Binder design against a DUF306 domain-containing protein

The target is a DUF306 domain-containing protein from unclassified Armatimonadota, possibly a single domain of it.

Target sequence: MAPMPWMLSLAALLAAGLLGGCTRSQPFIGKWQGERTDILKGDESPTANTLRIVEVEIKRDGTFVYTSAGFPATGTFRPGNGGLLLDVKEVMGRSIESMGSSAVSQFRPLEVRRVDDTTIEIRDPGGVDRSWIQLKKVAEPATSP

Starting minibinder sequence: SAKKKILKVLQKIRDHNKKYPGEVTPELIELMGELGELKDEFLEENKGKMKDEDVEFIIRVIDPYFKVFKVLLYHHLNN

Predicted starting complex, target first:
Amino acid sequence: MAPMPWMLSLAALLAAGLLGGCTRSQPFIGKWQGERTDILKGDESPTANTLRIVEVEIKRDGTFVYTSAGFPATGTFRPGNGGLLLDVKEVMGRSIESMGSSAVSQFRPLEVRRVDDTTIEIRDPGGVDRSWIQLKKVAEPATSP
Amino acid sequence: SAKKKILKVLQKIRDHNKKYPGEVTPELIELMGELGELKDEFLEENKGKMKDEDVEFIIRVIDPYFKVFKVLLYHHLNN
């Protein structure tokens, strides 16, 4: 007896789901920049302007770099919540996980969602009011395939 | 004002961290001490009149520097 057609369709859906996990991150790959508009309103000093800047680079190797408040956080990302979840593993190059579960709990996954081809939004969940921050795509440098 | 002094100290911490990423130096320790004193001054200046923007400045700008410093200090002391 030949395999049932629905079993082949199920296998194809599962394979597409696994490959879809990798391809679901493709629209997010790149460098993205925006500003926290809710801090230091009306202060146009260079320091205040810099402190508002939020950047994230989402890389093809499954890693990210997120810079806010003057320091980089790095780690890995995975699909989740209809976008990406960024699991912070290091800050300033130092491991968080080696410090135990209490420290790890202070670095909740960052949430990323897509708005359009040039715009994503990022949120640091936790606390009472954590707004989505709009980030614009920074022009990608030309690269070989 | 304490806010203006805080911005100057934060810039010095940022400059330090670019030059010595992930390191705890005597300069960083002194700057974090200054930041702590200035945070207390800021809280006293705004006692009884804290606005949402002032709270957001503490939570999103000041406090993360202490949070990151704890991570750096842990590794400095435990190598």
């Amino acid at each position: 007896m030949a395999p049932m057609p629905w079993m082949l369709s199920l296998a194809a859906l599962l394979a597409a789901g696994l490959l879809g996990g990798c391809t679901r991150s493709q629209p997010f790959i790149g460098k993205w920049q925006g500003e926290r508009t809710d801090i230091l309103k009306g202060d146009e000093s260079p320091t205040a302007n810099t402190l508002r800047i939020v950047e994230v680079e989402i890389k093809r190797d499954g890693t990210f770099v997120y810079t806010s408040a003057g320091f980089p956080a790095t780690g890995t990302f995975r699909p989740g919540n209809g976008g990406l979840l960024l699991d912070v593993k290091e800050v300033m190059g130092r491991s968080i996980e080696s410090m135990g579960s209490s420290a790890v709990s202070q670095f909740r996954p960052l949430e990323v969602r897509r708005v359009d081809d040039t715009t994503i939004e990022i949120r640091d969940p936790g606390g009472v009011d954590r707004s989505w921050i709009q980030l614009k795509k920074v022009a990608e440098p030309a690269t070989s395939p | 004002s304490a806010k203006k002094k805080i911005l100057k100290v934060l810039q010095k911490i940022r400059d330090h961290n670019k030059k010595y990423p992930g390191e705890v130096t005597p300069e960083l320790i002194e700057l974090m001490g200054e930041l702590g004193e200035l945070k207390d001054e800021f809280l006293e200046e705004n006692k009884g009149k804290m606005k949402d923007e002032d709270v957001e400045f503490i939570i999103r700008v000041i406090d993360p520097y202490f949070k990151v410093f704890k991570v750096l200090l842990y590794h400095h002391l435990n190598n």

All structures and binding changes here are computed predictions, and none has been checked by measurement.

The first step is L7G+E56D. Binder L7, in helix 1, rests against target L40, and E56, in helix 3, lies near the like charge of target D38. The pair presumably makes the binder far inferior to the parent sequence, here the starting design, and is dropped. The variant has no reliable binding position. Glycine removes a hydrophobic side chain and tends to loosen a helix, which could explain this, though the two mutations are not separated.

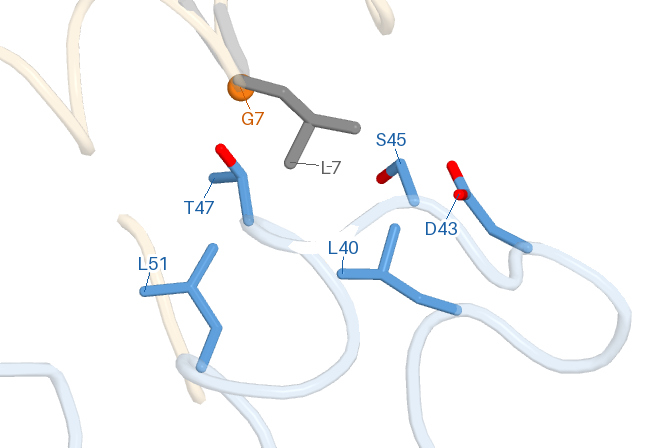
L7G is shown near target L40, T47 and L51, with the variant laid onto the earlier pose, the old side chain gray, the new one orange and target residues blue. Here and below, any dashes link polar atoms that lie close in one sampled model; the text goes by what most predictions agree on, which may be fewer bonds.

Next comes E56D+Y74F. Binder Y74, in helix 3, hydrogen-bonds to the backbone of target S98 and lies against M99. Predicted binding is flat, and the parent sequence stays. D56 makes no lasting target contact, while F74 touches S98 and M99 without the hydrogen bond. The ring therefore seems more useful than its hydroxyl, and the tolerance of D56 here casts suspicion on L7G in the previous step.

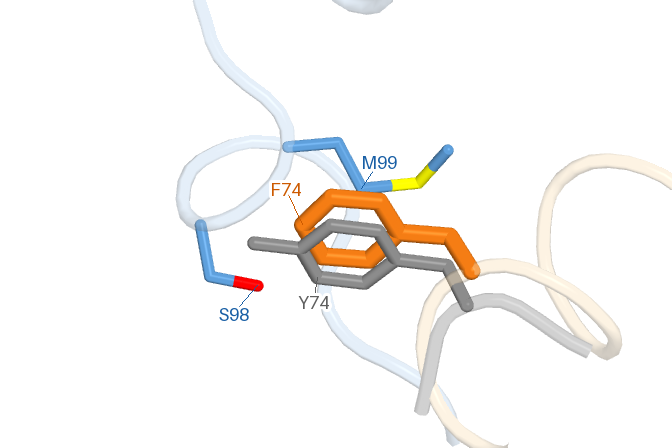
Y74F is shown with target S98 and M99.

V61Y replaces a helix 3 valine that sits against target L51. In silico, it should lower affinity sharply, so it is discarded. The model cannot place this variant with confidence. A tyrosine ring is probably too large for the space the valine occupies.

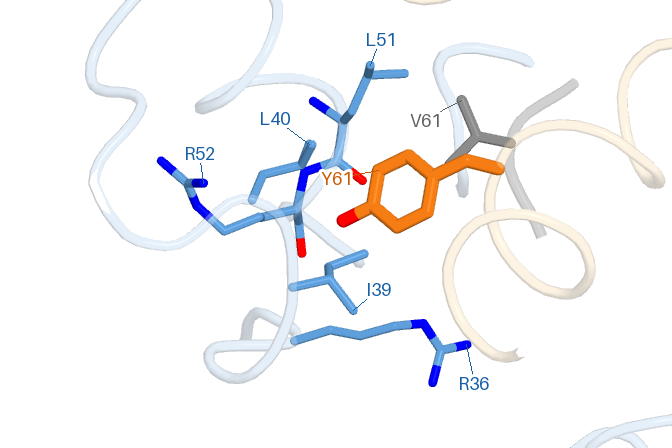
V61Y is shown with target R36, I39, L40, L51 and R52.

L72M+Y74M changes binder L72, which touches target M92, and Y74, the partner of target S98 and M99. For target binding, the result is presumably much inferior to the parent sequence, which is retained. No dependable complex emerges. Swapping a branched side chain and a ring for flexible methionines may leave the end of helix 3 poorly anchored.

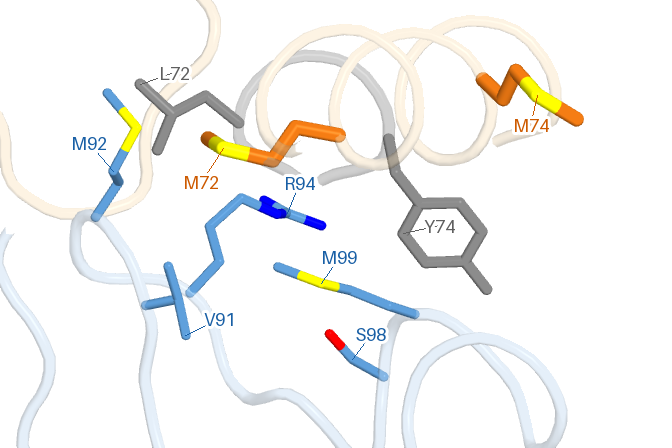
L72M+Y74M is shown with target V91, M92, R94, S98 and M99.

L10F enlarges a helix 1 residue that only grazes target L51. Binding is predicted to go down, and the mutation is not kept. F10 makes fuller contact with L51, and binder E56 is no longer close to target D38. Both look favorable, so the contacts do not explain the loss.

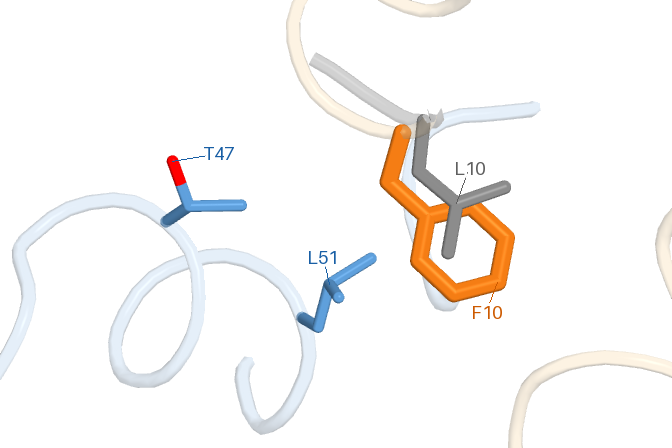
L10F is shown with target T47 and L51.

L72M is then tried alone, again replacing the leucine beside target M92. In silico it should lower affinity, so leucine stays. Binder M72 still touches M92, and Y74 gains contact with target S98. Leucine's more rigid shape may simply fit better. The loss is smaller than for L72M+Y74M, suggesting that Y74M added to the earlier damage.

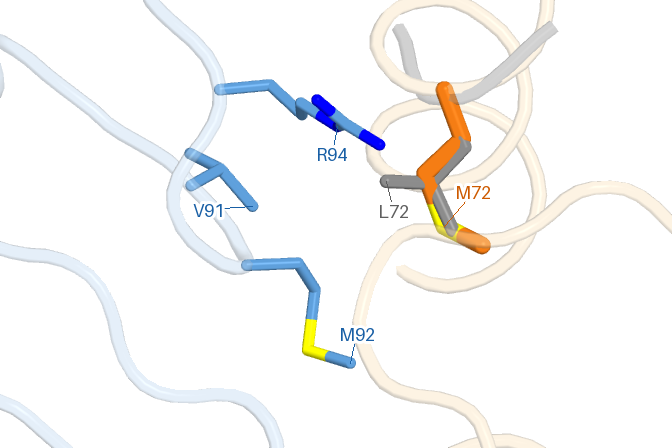
L72M is shown with target V91, M92 and R94.

N17F alters a helix 1 asparagine that also meets target M92. It presumably makes the binder inferior to the parent sequence and is set aside. The ring keeps M92 and reaches target F71, a chemically reasonable pairing. The contacts give no clear cause, although extra bulk could disturb the neighboring packing.

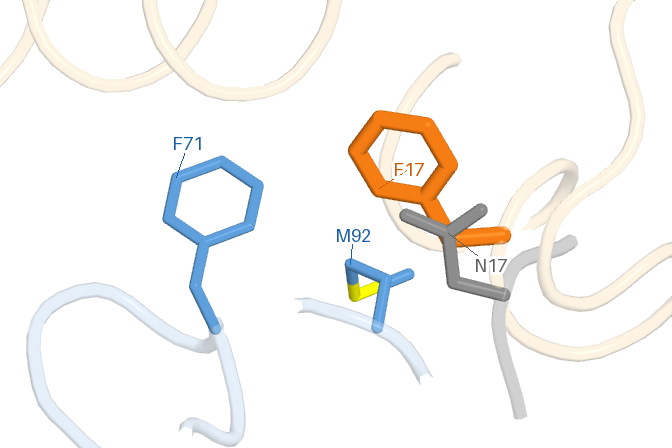
N17F is shown with target F71 and M92.

E53K reverses the charge of a helix 3 residue lying against target K41. Modelled binding goes down, leaving the parent sequence in place. K53 holds no consistent contact with the target. A positive charge near the target's lysine is a plausible cause.

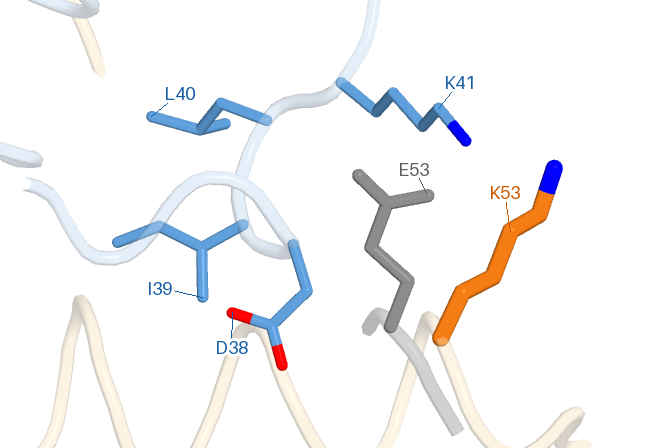
E53K is shown with target D38, I39, L40 and K41.

F57T+V71A shrinks two helix 3 residues: F57, which contacts target L40, and V71, which nestles among target V91, M99 and F107. Computationally, the pair should reduce affinity greatly, and it is not carried forward. The binder's placement becomes uncertain. Hydrophobic packing is probably weakened at both ends of the interface, but neither mutation can be blamed individually.

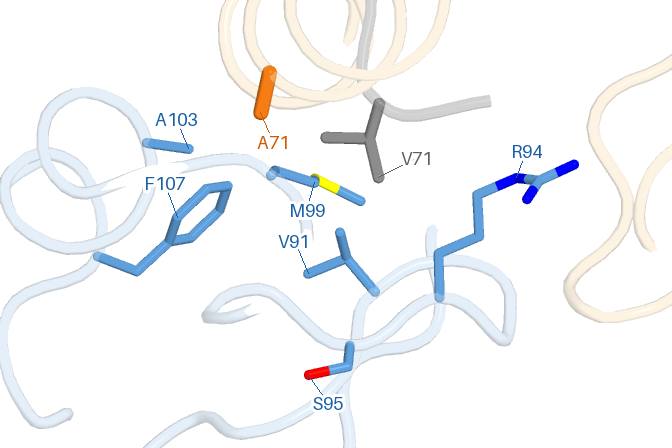
V71A is shown with target V91, R94, S95, M99, A103 and F107.

P64L replaces a proline in the middle of helix 3 that touches target F71. It presumably makes the binder superior, and the variant becomes the parent sequence. L64 keeps F71 and adds target V128. Elsewhere, binder D54 now lies against target L40 and hydrogen-bonds to its backbone, and F57 reaches target I39. Binder L7 loses L40, E56 is no longer near target D38, and the salt bridge from R60 to D38 disappears. Leucine offers more hydrophobic surface and restores the backbone hydrogen bond that proline cannot donate, so it likely lets the helix settle into a better fit.

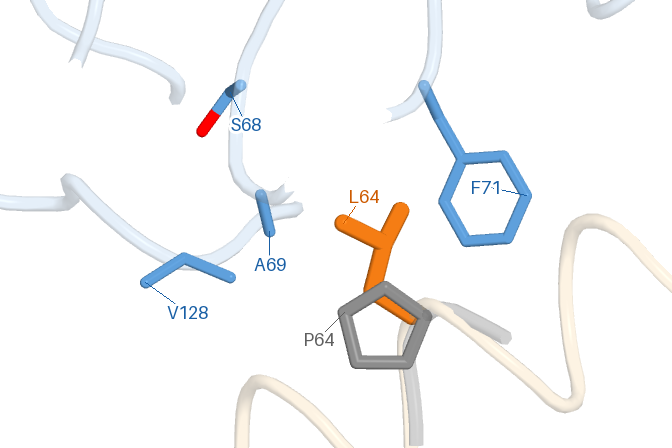
P64L is shown with target S68, A69, F71 and V128.

V71Y enlarges the binder valine that now sits among target V91, R94, M99 and F107. Predicted binding falls steeply against the new parent sequence, and valine is kept. Y71 retains M99 but otherwise meets target S102, A103 and Q106. Binder H75 trades its hydrogen bond to the backbone of target S95 for one to R94. The ring apparently cannot fit the valine's hydrophobic pocket and ends up on a more polar surface.

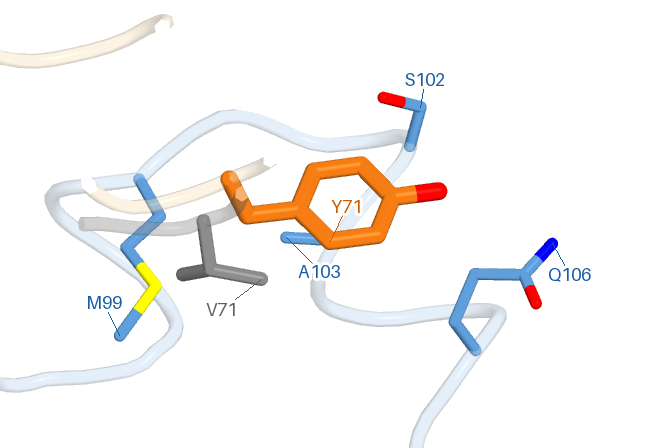
V71Y is shown with target M99, S102, A103 and Q106, with the old binder laid onto the new pose.

E53L+I58V changes two marginal helix 3 residues, with E53 now only brushing target D38 and I39, and I58 brushing target L40. In silico, affinity should be essentially unaltered, and the pair is not adopted. L53 brushes the same residues, while V58 has no persistent contact. An acid seems unnecessary at position 53 in this parent sequence, consistent with the added positive charge having been the problem in E53K.

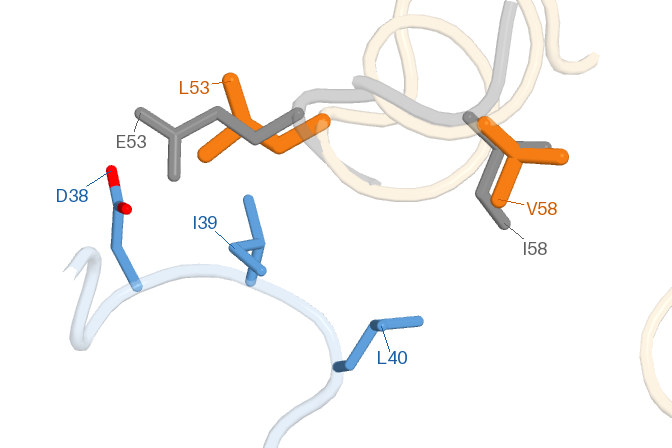
E53L+I58V is shown with target D38, I39 and L40.

M50L changes a binder loop residue with no regular target contact. It presumably leaves binding on par with the parent sequence, which stands. L50 also stays clear of the target, so this conservative swap has little apparent means of affecting the interface.

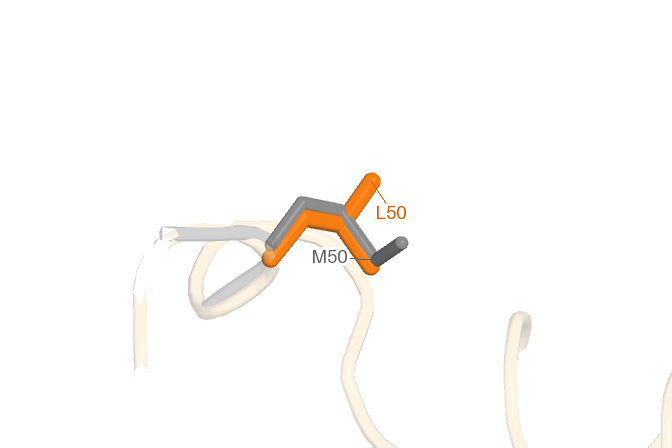
M50L is shown, with no target residue close enough to draw.

I29Q puts a polar side chain in helix 2, where the isoleucine does not engage the target. Computed binding is flat, and the mutation is left behind. Glutamine does not engage the target either, and it suits a helix, which probably explains the tolerance.

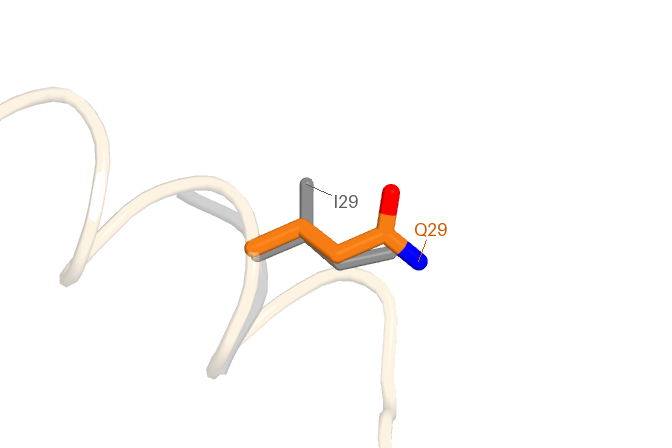
I29Q is shown without target residues, since none lies near enough.

L10K+V71A combines a charge at binder L10, which lightly touches target T47 and L51, with a smaller residue at V71, in the pocket of target V91, R94, M99 and F107. In silico, this should lower affinity drastically, and the parent sequence is unchanged. No trustworthy bound arrangement is found. Both variants containing V71A fare badly, which suggests alanine underfills the pocket. However, it is never tested alone, and lysine near target L51 could also be costly.

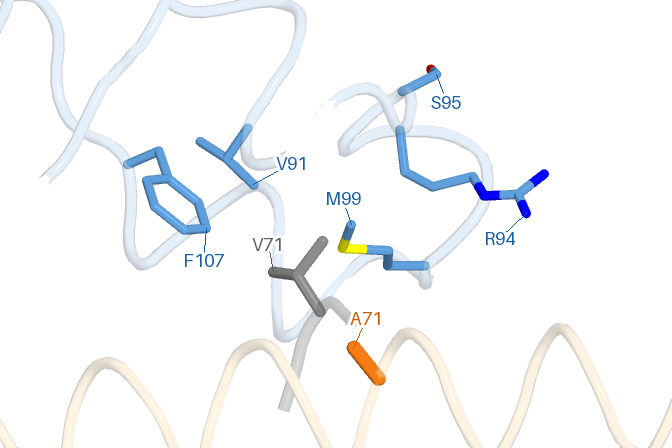
V71A is shown with target V91, R94, S95, M99 and F107.

K70A trims a helix 3 lysine that has only a glancing contact with target M99. The binder presumably remains on par with the parent sequence, so lysine stays. Alanine keeps that faint contact, implying that the long charged side chain contributes little.

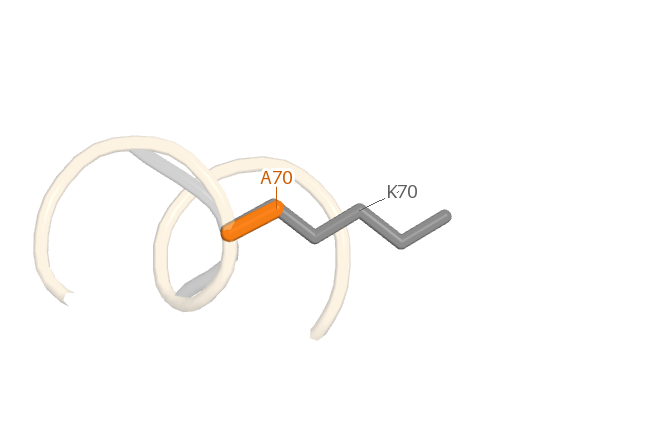
K70A is shown, with no target residue within drawing range.

V61I adds a carbon to the binder valine, which in the current pose contacts target A69 and V128. Predicted binding is level, and the mutation is not taken up. I61 keeps V128 and touches target L51 in place of A69. Together with V61Y, this suggests room for a modest aliphatic side chain but not a large ring.

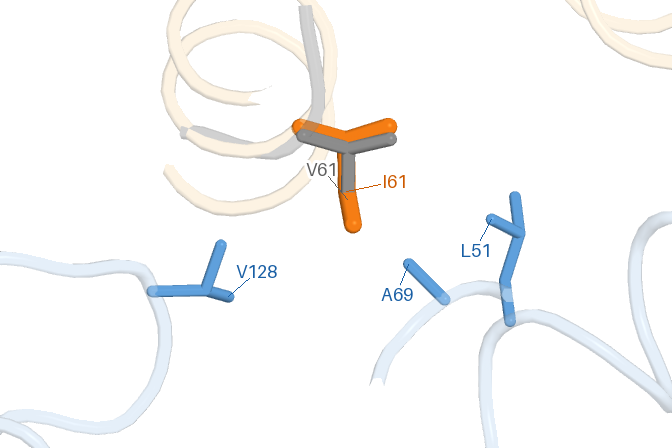
V61I is shown with target L51, A69 and V128.

I6V+R14I changes two helix 1 residues. I6 has no sustained target contact, while R14 lies against target T50 and hydrogen-bonds to it. In silico, the pair should raise affinity, and it joins P64L in the parent sequence. V6 remains off the interface, and I14 keeps the T50 contact without the hydrogen bond. Binder Q11 gains packing against target T47 and a hydrogen bond to its backbone. A compact hydrophobic residue at 14 may seat helix 1 more closely, though a contribution from I6V cannot be excluded.

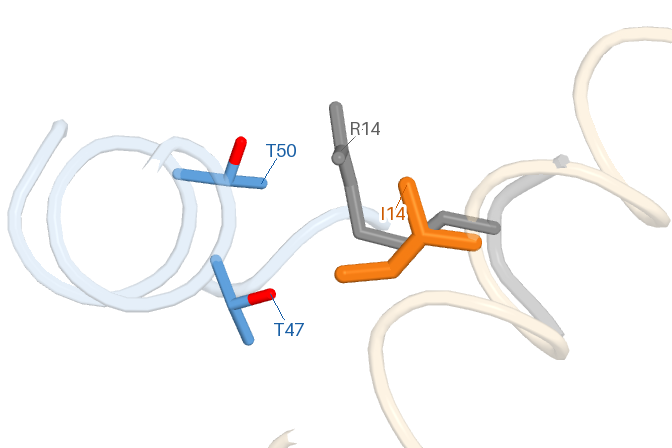
R14I is shown with target T47 and T50.

Y74W enlarges the binder ring that touches target M99 and hydrogen-bonds to the backbone of S98. For target binding it is presumably on par with the parent sequence, and tyrosine is retained. W74 lies against both residues without the hydrogen bond, and binder V68 gains contact with target V91. As with phenylalanine, an aromatic surface appears to be enough here.

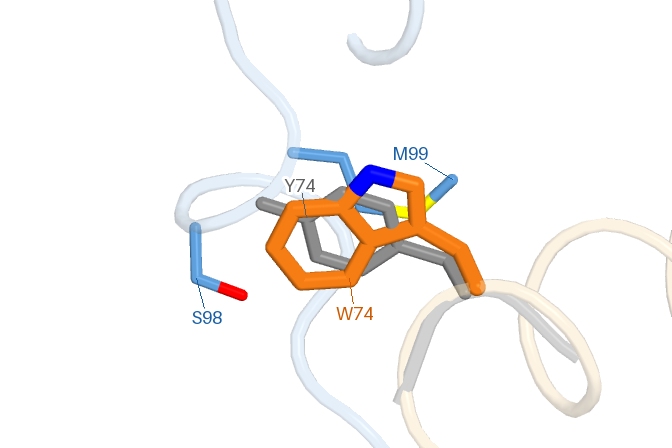
Y74W is shown with target S98 and M99.

The best design overall carries I6V+R14I+P64L. It is predicted to bind far better than the starting design, and its modelled interface is confident.

Final sequence: SAKKKVLKVLQKIIDHNKKYPGEVTPELIELMGELGELKDEFLEENKGKMKDEDVEFIIRVIDLYFKVFKVLLYHHLNN

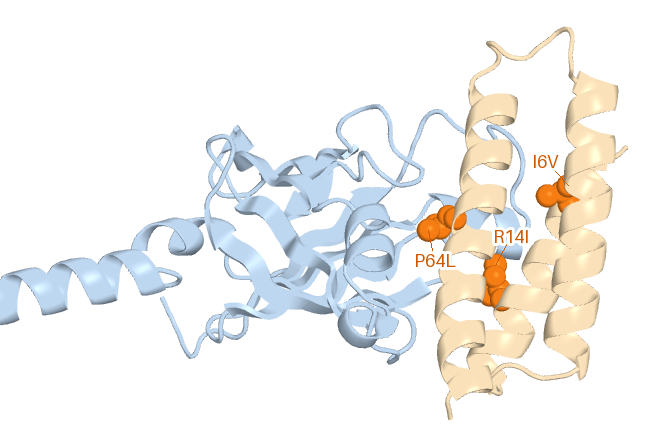
The whole final complex is shown with the target pale blue, the binder pale orange and the side chains that differ from the start as orange spheres.

The predictions favor a binder whose helix 3 presents well-fitted hydrophobic side chains along the target. The clearest preferences are leucine over proline at binder position 64, against target F71 and V128, and valine at 71, among target V91, M99 and F107. Position 61 takes valine or isoleucine, 72 prefers leucine beside target M92, and 74 accepts any of the tested aromatics beside target S98 and M99. Binder F57, against target R36, I39, L51 and V128, is worth retaining, though it was never changed alone. On helix 1, the favored combination has L7 and Q11 at target T47 and I14 at target T50, with V6 alongside.

In the final model, binder D54, Y65, K67 and H75 also hydrogen-bond to the target backbone at L40, A69, Q106 and G126, and S95, respectively, although none of the four was varied. Binder positions 29, 50 and 70 tolerate the substitutions tried. The predictions argue against tyrosine at 61 or 71, phenylalanine at 10 or 17, methionine at 72 and lysine at 53 and, from paired mutations only, against shrinking 7, 57 or 71. Side-chain fit appears to matter more on this target than simply adding contacts.